Mutating a minibinder against ribonuclease VapC

The target is the bacterial ribonuclease VapC.

Target sequence: MSFVLDTDHCVAVLRGRLDVNRFVEPGAMLYITAITVSELIYGAHKSDRPEVHMAAIDELLAAVVVLPFDTSAARQTGQLKDGLRRAGLLPGEADLQIAGIVLSYGHTLVTHNRRHFERVPGLELVDWL

Starting minibinder: MKARKFSKKVRKFLIEYLERAVPAYREKIEELKKNGEDDIREMEFLKAQIKKFERQLKELSSQ

Co-folded model of the target and the binder:
Amino acid sequence: MSFVLDTDHCVAVLRGRLDVNRFVEPGAMLYITAITVSELIYGAHKSDRPEVHMAAIDELLAAVVVLPFDTSAARQTGQLKDGLRRAGLLPGEADLQIAGIVLSYGHTLVTHNRRHFERVPGLELVDWL
Amino acid sequence: MKARKFSKKVRKFLIEYLERAVPAYREKIEELKKNGEDDIREMEFLKAQIKKFERQLKELSSQ
């Protein structure tokens, strides 16, 4: 079983508030999405200490696998968007893209924003915060 | 001066994770080979990730 961390979980790791080892069994893998990388970098640039935050982000990126927004993720995102639009449940574009990436790999999304993702069919969710 | 990028607590968590994850990624590579699911580009990507993780584990452990 493999896990994709969202932005809030990555921040929690970086601040020492989340020990991933409490949740990750041997053989489980940790991923983040390129969308989350974008959000982390934006947050660092807006912060009071951009250089410190960017260095910490780089150290985290060296310890995880970054999942791209590739053609498979794009197909999933497009199909998901149509289904959620018809249901009146369309979330923000970043959330759609994260869901599309996670669905294309069949992993579990780790998020504190359950309301953003609970309507996505077939997406497994956990919250470690 | 190099600012500490991680607290000692965060560094400890990541070291523990990487010490478990590197063998798991290696086992995944062997599983893919046995099942005939070993595309060359995918295998090179996974091997590159393992090298990245081993390098990071060394860096974190030396701090």

All structures here are models, and whether a mutation strengthens, weakens or maintains binding was decided by computation, with nothing measured.

The first variant is Tyr17Phe/Lys52Phe/Gln56Leu. In the starting binder, Tyr17 hydrogen-bonds to the backbone of target Leu30, Lys52 to that of target Leu61 and Val64, and Gln56 to target Glu59. Predicted binding is sharply reduced, and no reliable complex emerges. All three replacements lack side-chain hydrogen-bonding groups, which may be too much to give up at once.

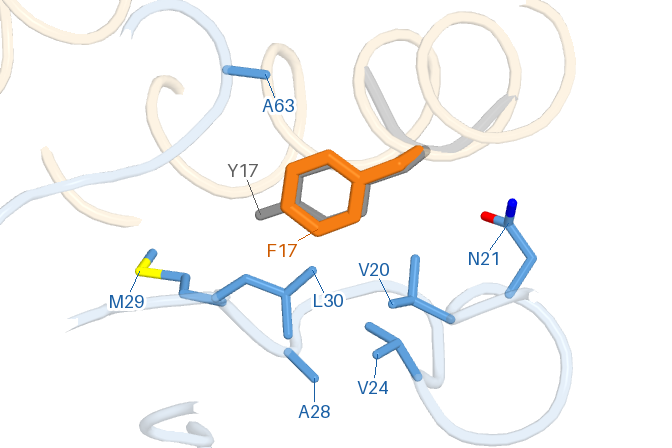
Tyr17Phe overlaid on the earlier pose near target Asn21 and Leu30, with the old side chain gray, the new one orange and target residues blue. Throughout, dashed lines are the polar contacts of just the one model drawn; the text follows the consensus of the predictions, so the two can differ.

Next comes Phe6Ile/Tyr17Leu/Phe53Leu. Binder Phe6 rests on target Leu14, Ala56 and Glu59, Tyr17 on target Leu30, and Phe53 along target Ala62 to Val65. Predicted binding is reduced. Leu17 reaches target Val20 and Leu30 without tyrosine's hydrogen bonds, Ile6 loses target Leu14, and Leu53 keeps only target Val65. The smaller side chains probably cover this surface less well than the rings.

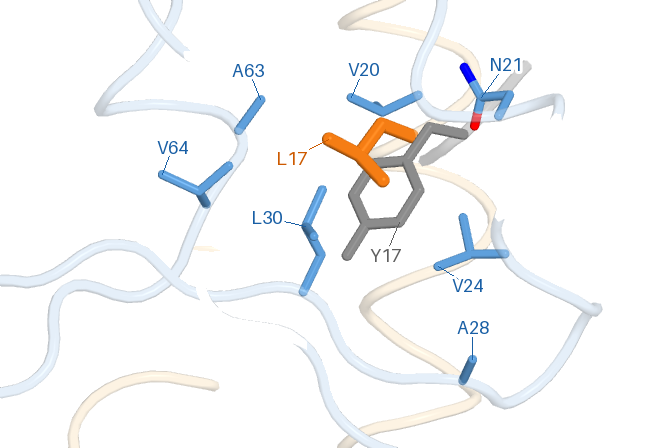
Tyr17Leu near target Val20, Asn21 and Leu30.

Phe6Leu/Val10Ala/Tyr17Phe revisits two of those rings and trims binder Val10, which only grazes target Val13 to Gly16. Predicted binding is essentially unchanged, so the starting design remains the running best. Leu6 still meets target Leu14 and Glu59, while Phe17 lies against target Val20 and Leu30 and keeps the backbone hydrogen bond to target Asn21. The hydroxyl at 17 looks dispensable here, pointing to positions 52 and 56 in the first variant.

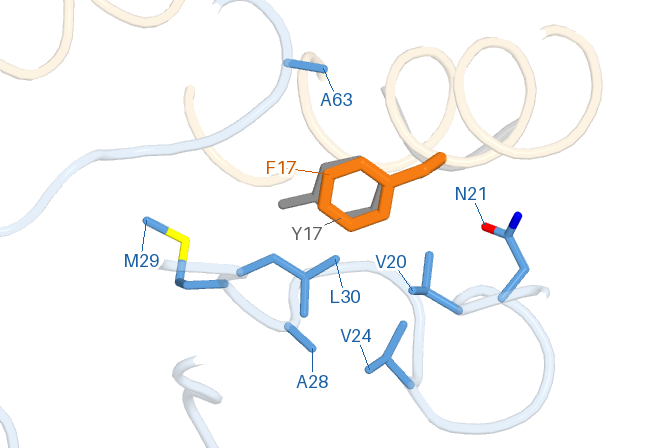
Tyr17Phe among target Val20, Asn21 and Leu30.

In Leu18Gln/Phe45Tyr/Lys52Asp, the original Leu18 touches target Ala63, Phe45 touches target Val65, and Lys52 bonds to the target backbone. Predicted binding is greatly reduced, leaving no trustworthy pose. Aspartate cannot donate hydrogen bonds to backbone carbonyls as lysine can, though the added polarity at 18 and 45 could also matter.

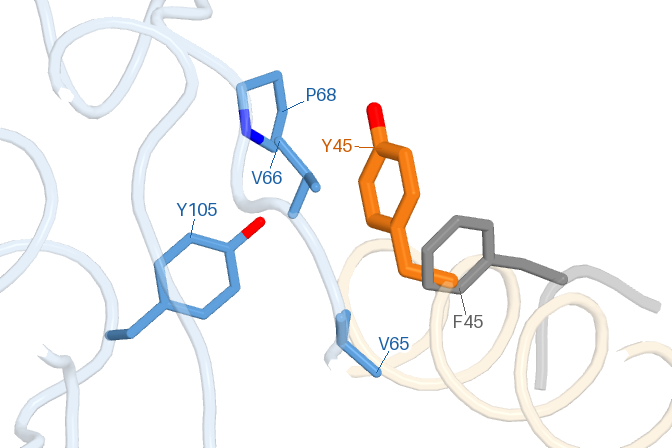
Phe45Tyr near target Val65, Val66 and Pro68.

Phe6Trp/Glu16Leu/Phe53Tyr enlarges the rings facing target Leu14 and Ala62 to Val65. It also replaces binder Glu16, which touches target Asn21 close to the like charge of target Asp19. The result is reduced predicted binding. Trp6 trades target Glu59 for Arg15, Leu16 stays on target Asn21, and Tyr53 contacts only target Ala63, with a hydrogen bond to its backbone. Poorer ring fit may outweigh any relief from repulsion.

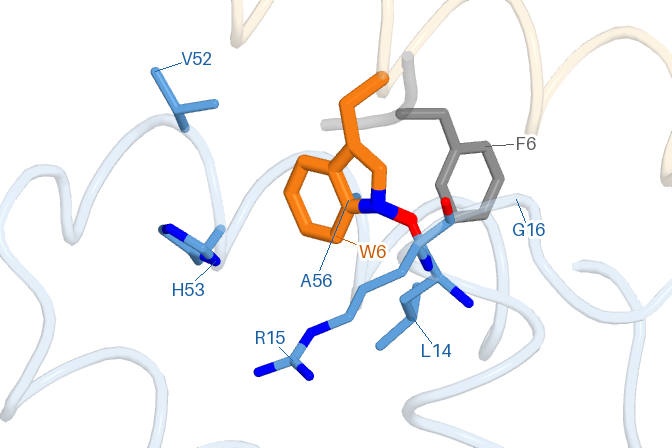
Phe6Trp near target Leu14, Arg15 and Ala56, with the old binder overlaid on the new pose.

Val10Ile/Tyr17Asn/Phe53Leu changes the binder's lightly engaged Val10 and the rings over target Leu30 and Ala62 to Val65. Predicted binding is reduced by a wide margin, and the binder cannot be placed reliably. Asparagine is short and polar, probably a poor partner for target Leu30, and Leu53 has already appeared in a weaker variant.

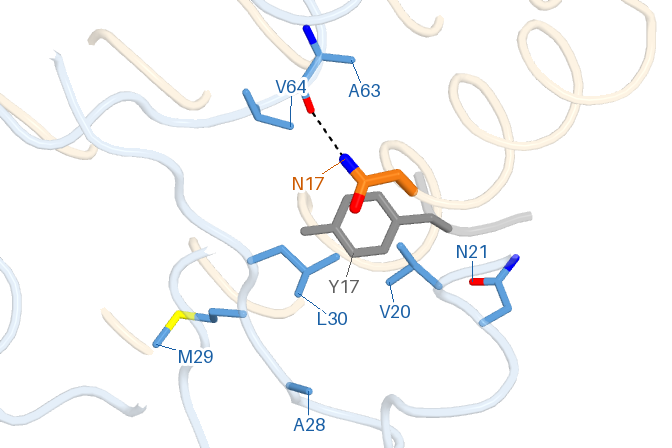
Tyr17Asn near target Val20, Asn21 and Leu30.

The next variant is Lys5Phe/Tyr25Ser/Phe45Ala. Binder Lys5 has no lasting contact, Tyr25 covers target Met29 and Val65, and Phe45 also meets Val65. Predicted binding is heavily reduced. Phe5 finds target Val52 and Ala56, and binder Arg41 gains a salt bridge to target Asp70. However, Ser25 keeps only Met29, Ala45 hardly reaches the target, and binder Lys52 loses its hydrogen bonds. Removing two rings from one hydrophobic patch is the likely cost.

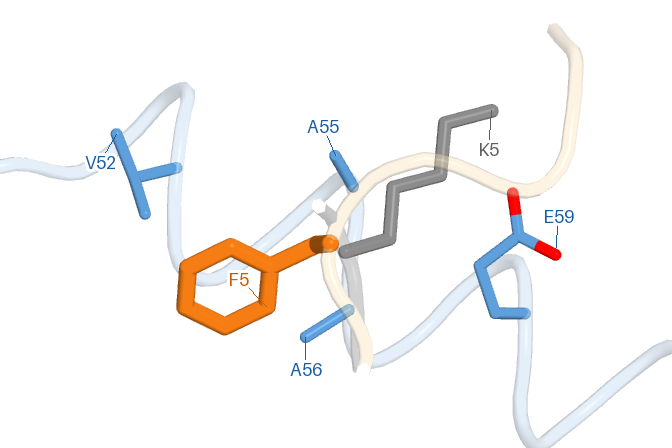
Lys5Phe beside target Val52, Ala55 and Ala56.

Lys5Tyr/Phe13Leu/Tyr25Asp alters the same Lys5 and Tyr25, plus binder Phe13, which lies across target Leu18 and Asp19. Again predicted binding is greatly reduced. Tyr5 reaches target Val52, but Leu13 loses target Leu18 and Asp25 merely brushes target Met29. Lost hydrophobic cover at either site could be responsible.

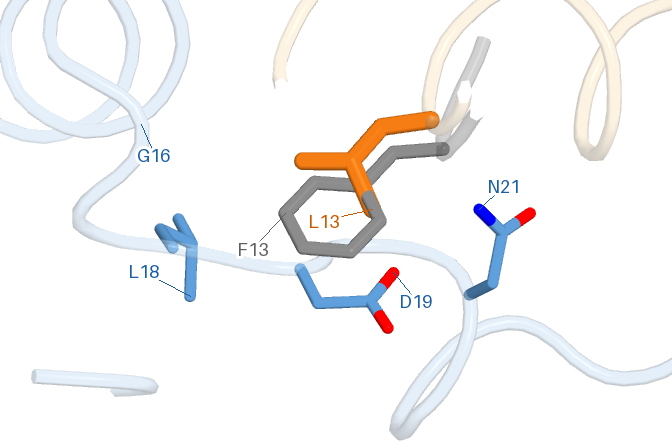
Phe13Leu near target Leu18, Asp19 and Asn21.

With Lys5Glu/Tyr17Phe/Tyr25Asp, the binder's free lysine changes along with the tyrosines over target Leu30 and Met29. Predicted binding is sharply reduced, with no dependable pose. Since Phe17 was tolerated earlier, suspicion falls on the new acids, especially Asp25, which puts a charge where a ring covered nonpolar side chains.

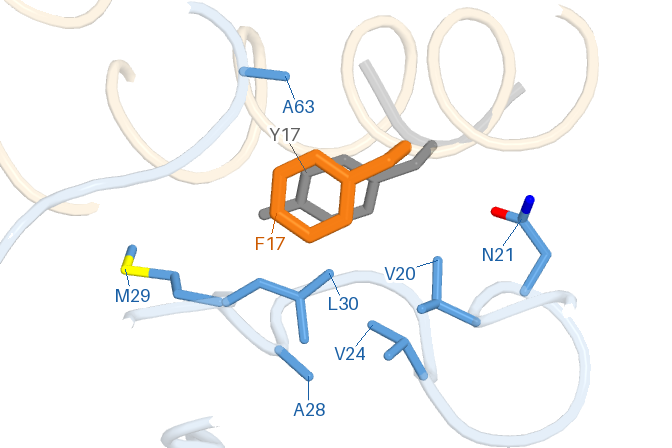
Tyr17Phe overlaid on the earlier pose near target Asn21 and Leu30.

Glu16Asn/Tyr17Phe/Phe45Ile changes the binder residues against target Asn21, Leu30 and Val65, respectively. There is a large reduction in predicted binding, and the complex is too uncertain to read contacts from. Asparagine and isoleucine may fit poorly, but their effects cannot be separated.

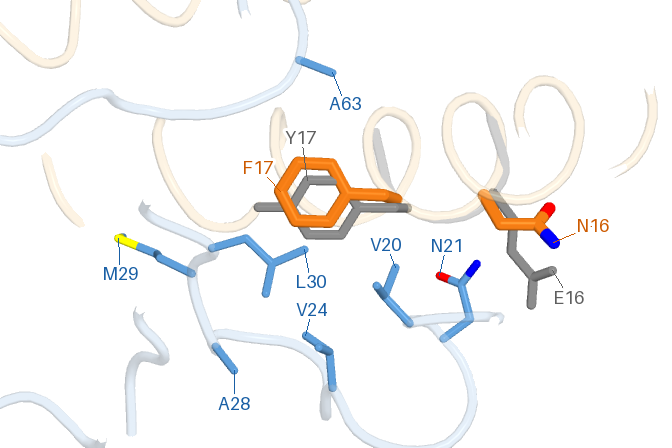
Tyr17Phe and Glu16Asn overlaid on the earlier pose near target Val20, Asn21 and Leu30.

In Lys5Glu/Lys9His/Leu14Ile, binder Lys5 starts out free, Lys9 hydrogen-bonds to the backbone of target Gly16, and Leu14 just reaches target Ala63. Predicted binding is strongly reduced. Ile14 meets target Leu60 and Ala63, and His9 touches Gly16 without the bond. Binder Phe13 moves off target Leu18 and Asp19, and Tyr17 loses its backbone bond to target Asn21, suggesting that the first helix sits less favorably.

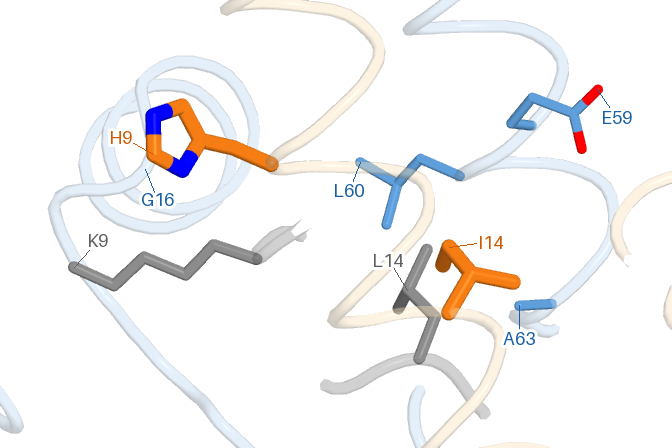
Leu14Ile and Lys9His with target Gly16, Leu60 and Ala63.

Val10Ala/Glu16Lys/Leu18Tyr changes the binder's valine near target Leu14, glutamate near target Asp19 and leucine on target Ala63. Predicted binding is improved, and this becomes the running best. Ala10 settles against target Leu14, Lys16 stays on target Asn21, and Tyr18 keeps target Ala63. Binder Arg20 gains a bond to the Asn21 backbone, while Tyr17 switches its bond from target Leu30 to Ala28. Reversing the charge near Asp19 plausibly helps, although no mutation is isolated and simply removing that acid did not rescue earlier variants.

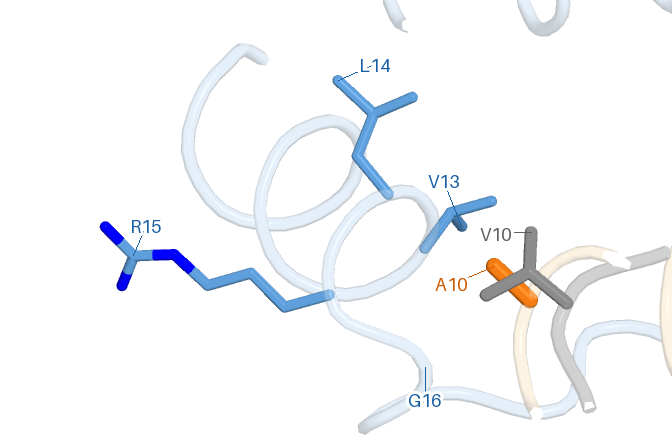
Val10Ala beside target Val13, Leu14, Arg15 and Gly16.

On this new background comes Leu14Phe/Ala21Val/Phe53Val. Binder Leu14 skims target Glu59 and Ala63, Ala21 skims target Gly27, and Phe53 rests on Ala63. Predicted binding is greatly reduced, and no credible pose is found. Two β-branched valines could strain the helices, and one of them replaces an interface ring, but any of the three might contribute.

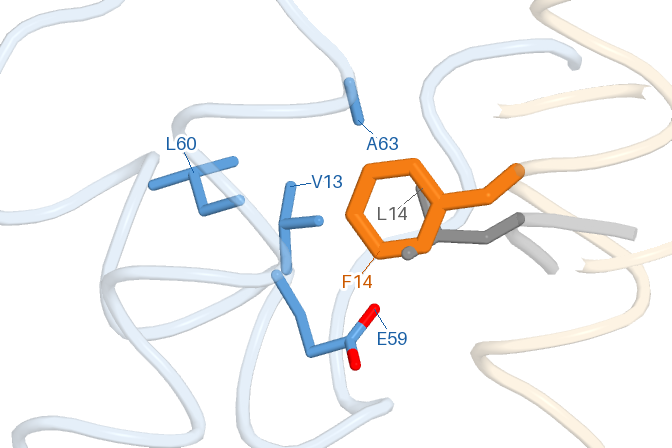
Leu14Phe near target Val13, Leu60 and Ala63.

Next is Tyr18Trp/Arg20Lys/Gln49His. Binder Tyr18 touches target Ala63, Gln49 grazes target Met29, and Arg20 hydrogen-bonds to target Asn21 and Val24 while leaning on Pro26. Predicted binding is much reduced. Trp18 adds a bond to the backbone of target Ala63 and His49 reaches target Val65, but Lys20 retains only the Val24 bond. Lysine probably cannot reproduce the network made by arginine's branched, flat head group.

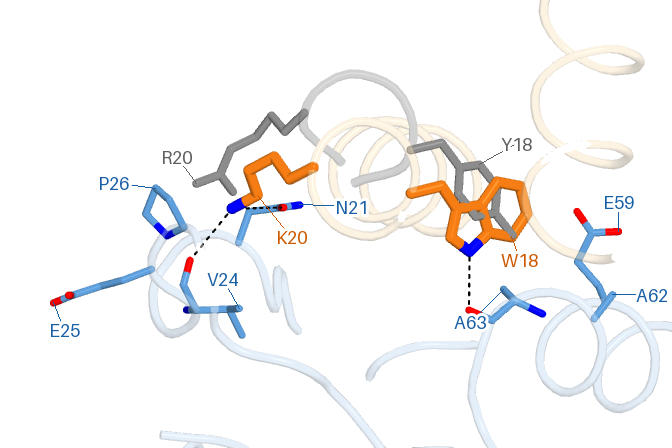
Arg20Lys and Tyr18Trp with target Asn21, Val24, Pro26 and Ala63.

In Ser7Pro/Leu14Phe/Gln49Arg, the outgoing Ser7 bonds to the backbone of target Arg15, while Leu14 and Gln49 make only glancing contacts with target Glu59, Ala63 and Met29. Predicted binding is improved, and the variant takes over as the running best. Pro7 rests on target Arg15, and Phe14 spans target Val13, Leu14, Glu59, Leu60 and Ala63. Arg49 lies along target Met29 and bonds to the Ala63 backbone, while binder Tyr18 gains hydrogen bonds to Glu59. Filling underused space is the likely benefit, and the earlier loss with Phe14 now seems more attributable to the valines.

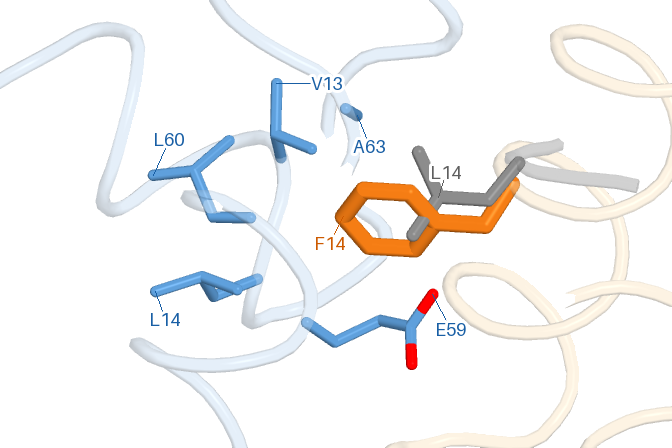
Leu14Phe among target Val13, Leu14, Glu59, Leu60 and Ala63.

Lys16Ala/Ala24Ile/Leu60Glu, built on that design, changes the binder residues touching target Asn21, Pro26 and Glu59, respectively. Predicted binding is reduced. Ile24 adds contact with target Gly27, but Ala16 scarcely reaches Asn21 and Glu60 has no stable contact. Binder Tyr18, Lys52 and Gln56 each lose a hydrogen bond. Repulsion between the new glutamate and target Glu59 may disturb that region.

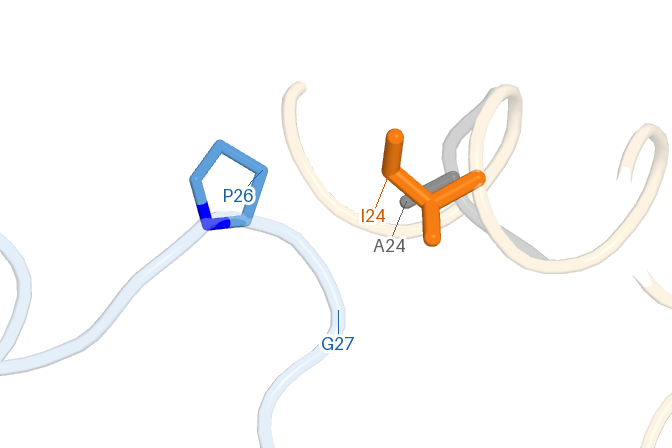
Ala24Ile beside target Pro26 and Gly27.

Phe13Ala/Phe14Asn/Lys16Met involves binder Phe13 over target Gly16, Leu18 and Asp19, Phe14 in the patch around target Val13 and Leu60, and Lys16 on target Asn21. Predicted binding is drastically reduced, without a reliable complex. Losing two adjacent rings probably removes much of the interface's hydrophobic center.

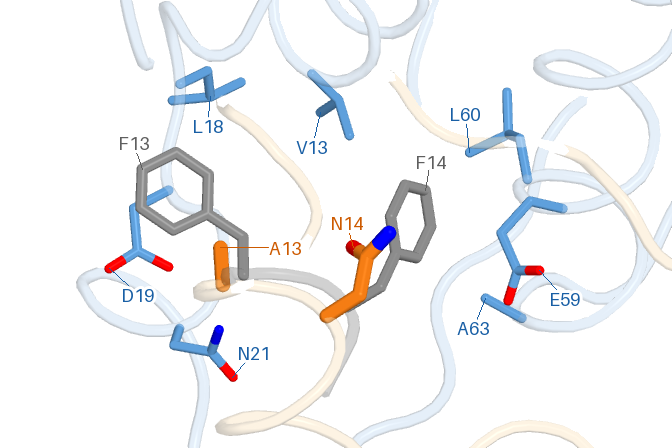
Phe14Asn and Phe13Ala overlaid on the earlier pose near target Val13, Leu18 and Leu60.

In Ala10Gly/Lys16Arg/Tyr18Arg, binder Ala10 starts in light contact near target Val13, Lys16 touches target Asn21, and Tyr18 bonds to target Glu59 while covering Ala63. The outcome is reduced predicted binding. Arg16 keeps Asn21, but Arg18 makes only marginal contacts, and binder Phe14 loses target Leu14 and Glu59. A positive charge seems no substitute for the tyrosine ring, and glycine may also loosen the helix.

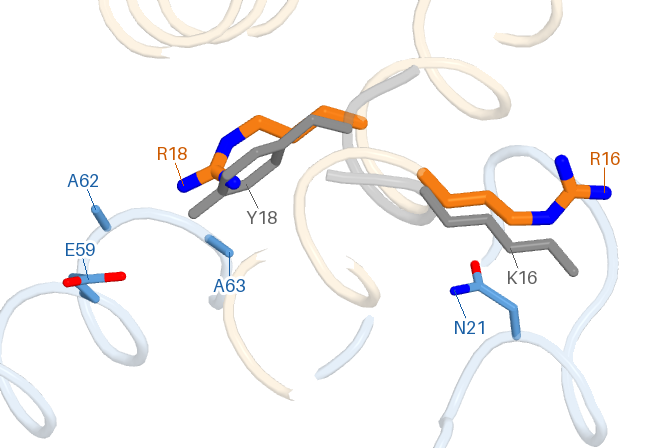
Tyr18Arg and Lys16Arg with target Asn21, Glu59 and Ala63.

Lys5Tyr/Pro7Asn/Lys9Glu changes the binder residues now touching target Ala55, Arg15 and Gly16, respectively. Predicted binding is about unchanged, so the running best stays. Tyr5 moves to target Val52, Asn7 touches Arg15 and bonds to its backbone, and Glu9 still meets Gly16. This edge of the interface appears to accept varied chemistry.

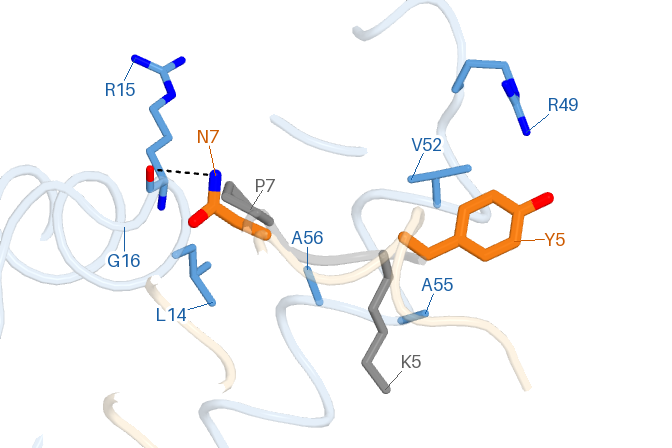
Pro7Asn and Lys5Tyr near target Arg15, Val52 and Ala55.

The best design overall carries Ser7Pro/Val10Ala/Leu14Phe/Glu16Lys/Leu18Tyr/Gln49Arg. Its predicted binding is greatly improved over the start, and its interface is modelled with confidence.

Final sequence: MKARKFPKKARKFFIKYYERAVPAYREKIEELKKNGEDDIREMEFLKARIKKFERQLKELSSQ

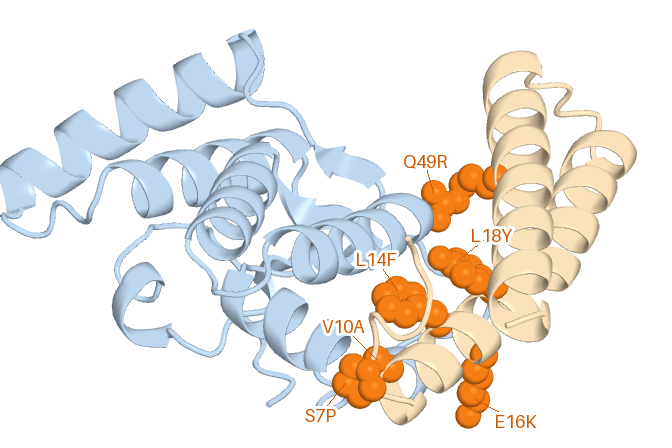
The final complex, with the target pale blue, the binder pale orange and side chains that differ from the start as orange spheres.

Every variant combines mutations, so the preferences of single positions are inferences. The predictions favor an aromatic face on the binder's first helix: Phe13 over target Leu18 and Asp19, Phe14 between target Val13, Leu60 and Ala63, tyrosine or phenylalanine at 17 against target Leu30, and Tyr18 bonding to target Glu59. They also favor keeping binder Tyr25 and Phe45 on target Met29, and Phe53 on target Ala63.

Around those rings, the favored side chains donate hydrogen bonds, often to exposed target backbone. Binder Arg20 serves target Asn21 and Val24, Arg49 and Lys52 serve target Ala63 and Ala62, and Gln56 serves target Glu59. Lysine appears to suit binder position 16 near target Asp19, and alanine fits at 10, while positions 5, 7 and 9 look more permissive. The predictions argue against replacing the central rings with small or polar residues, swapping Arg20 for lysine, or placing acids at binder positions 25, 52 and 60.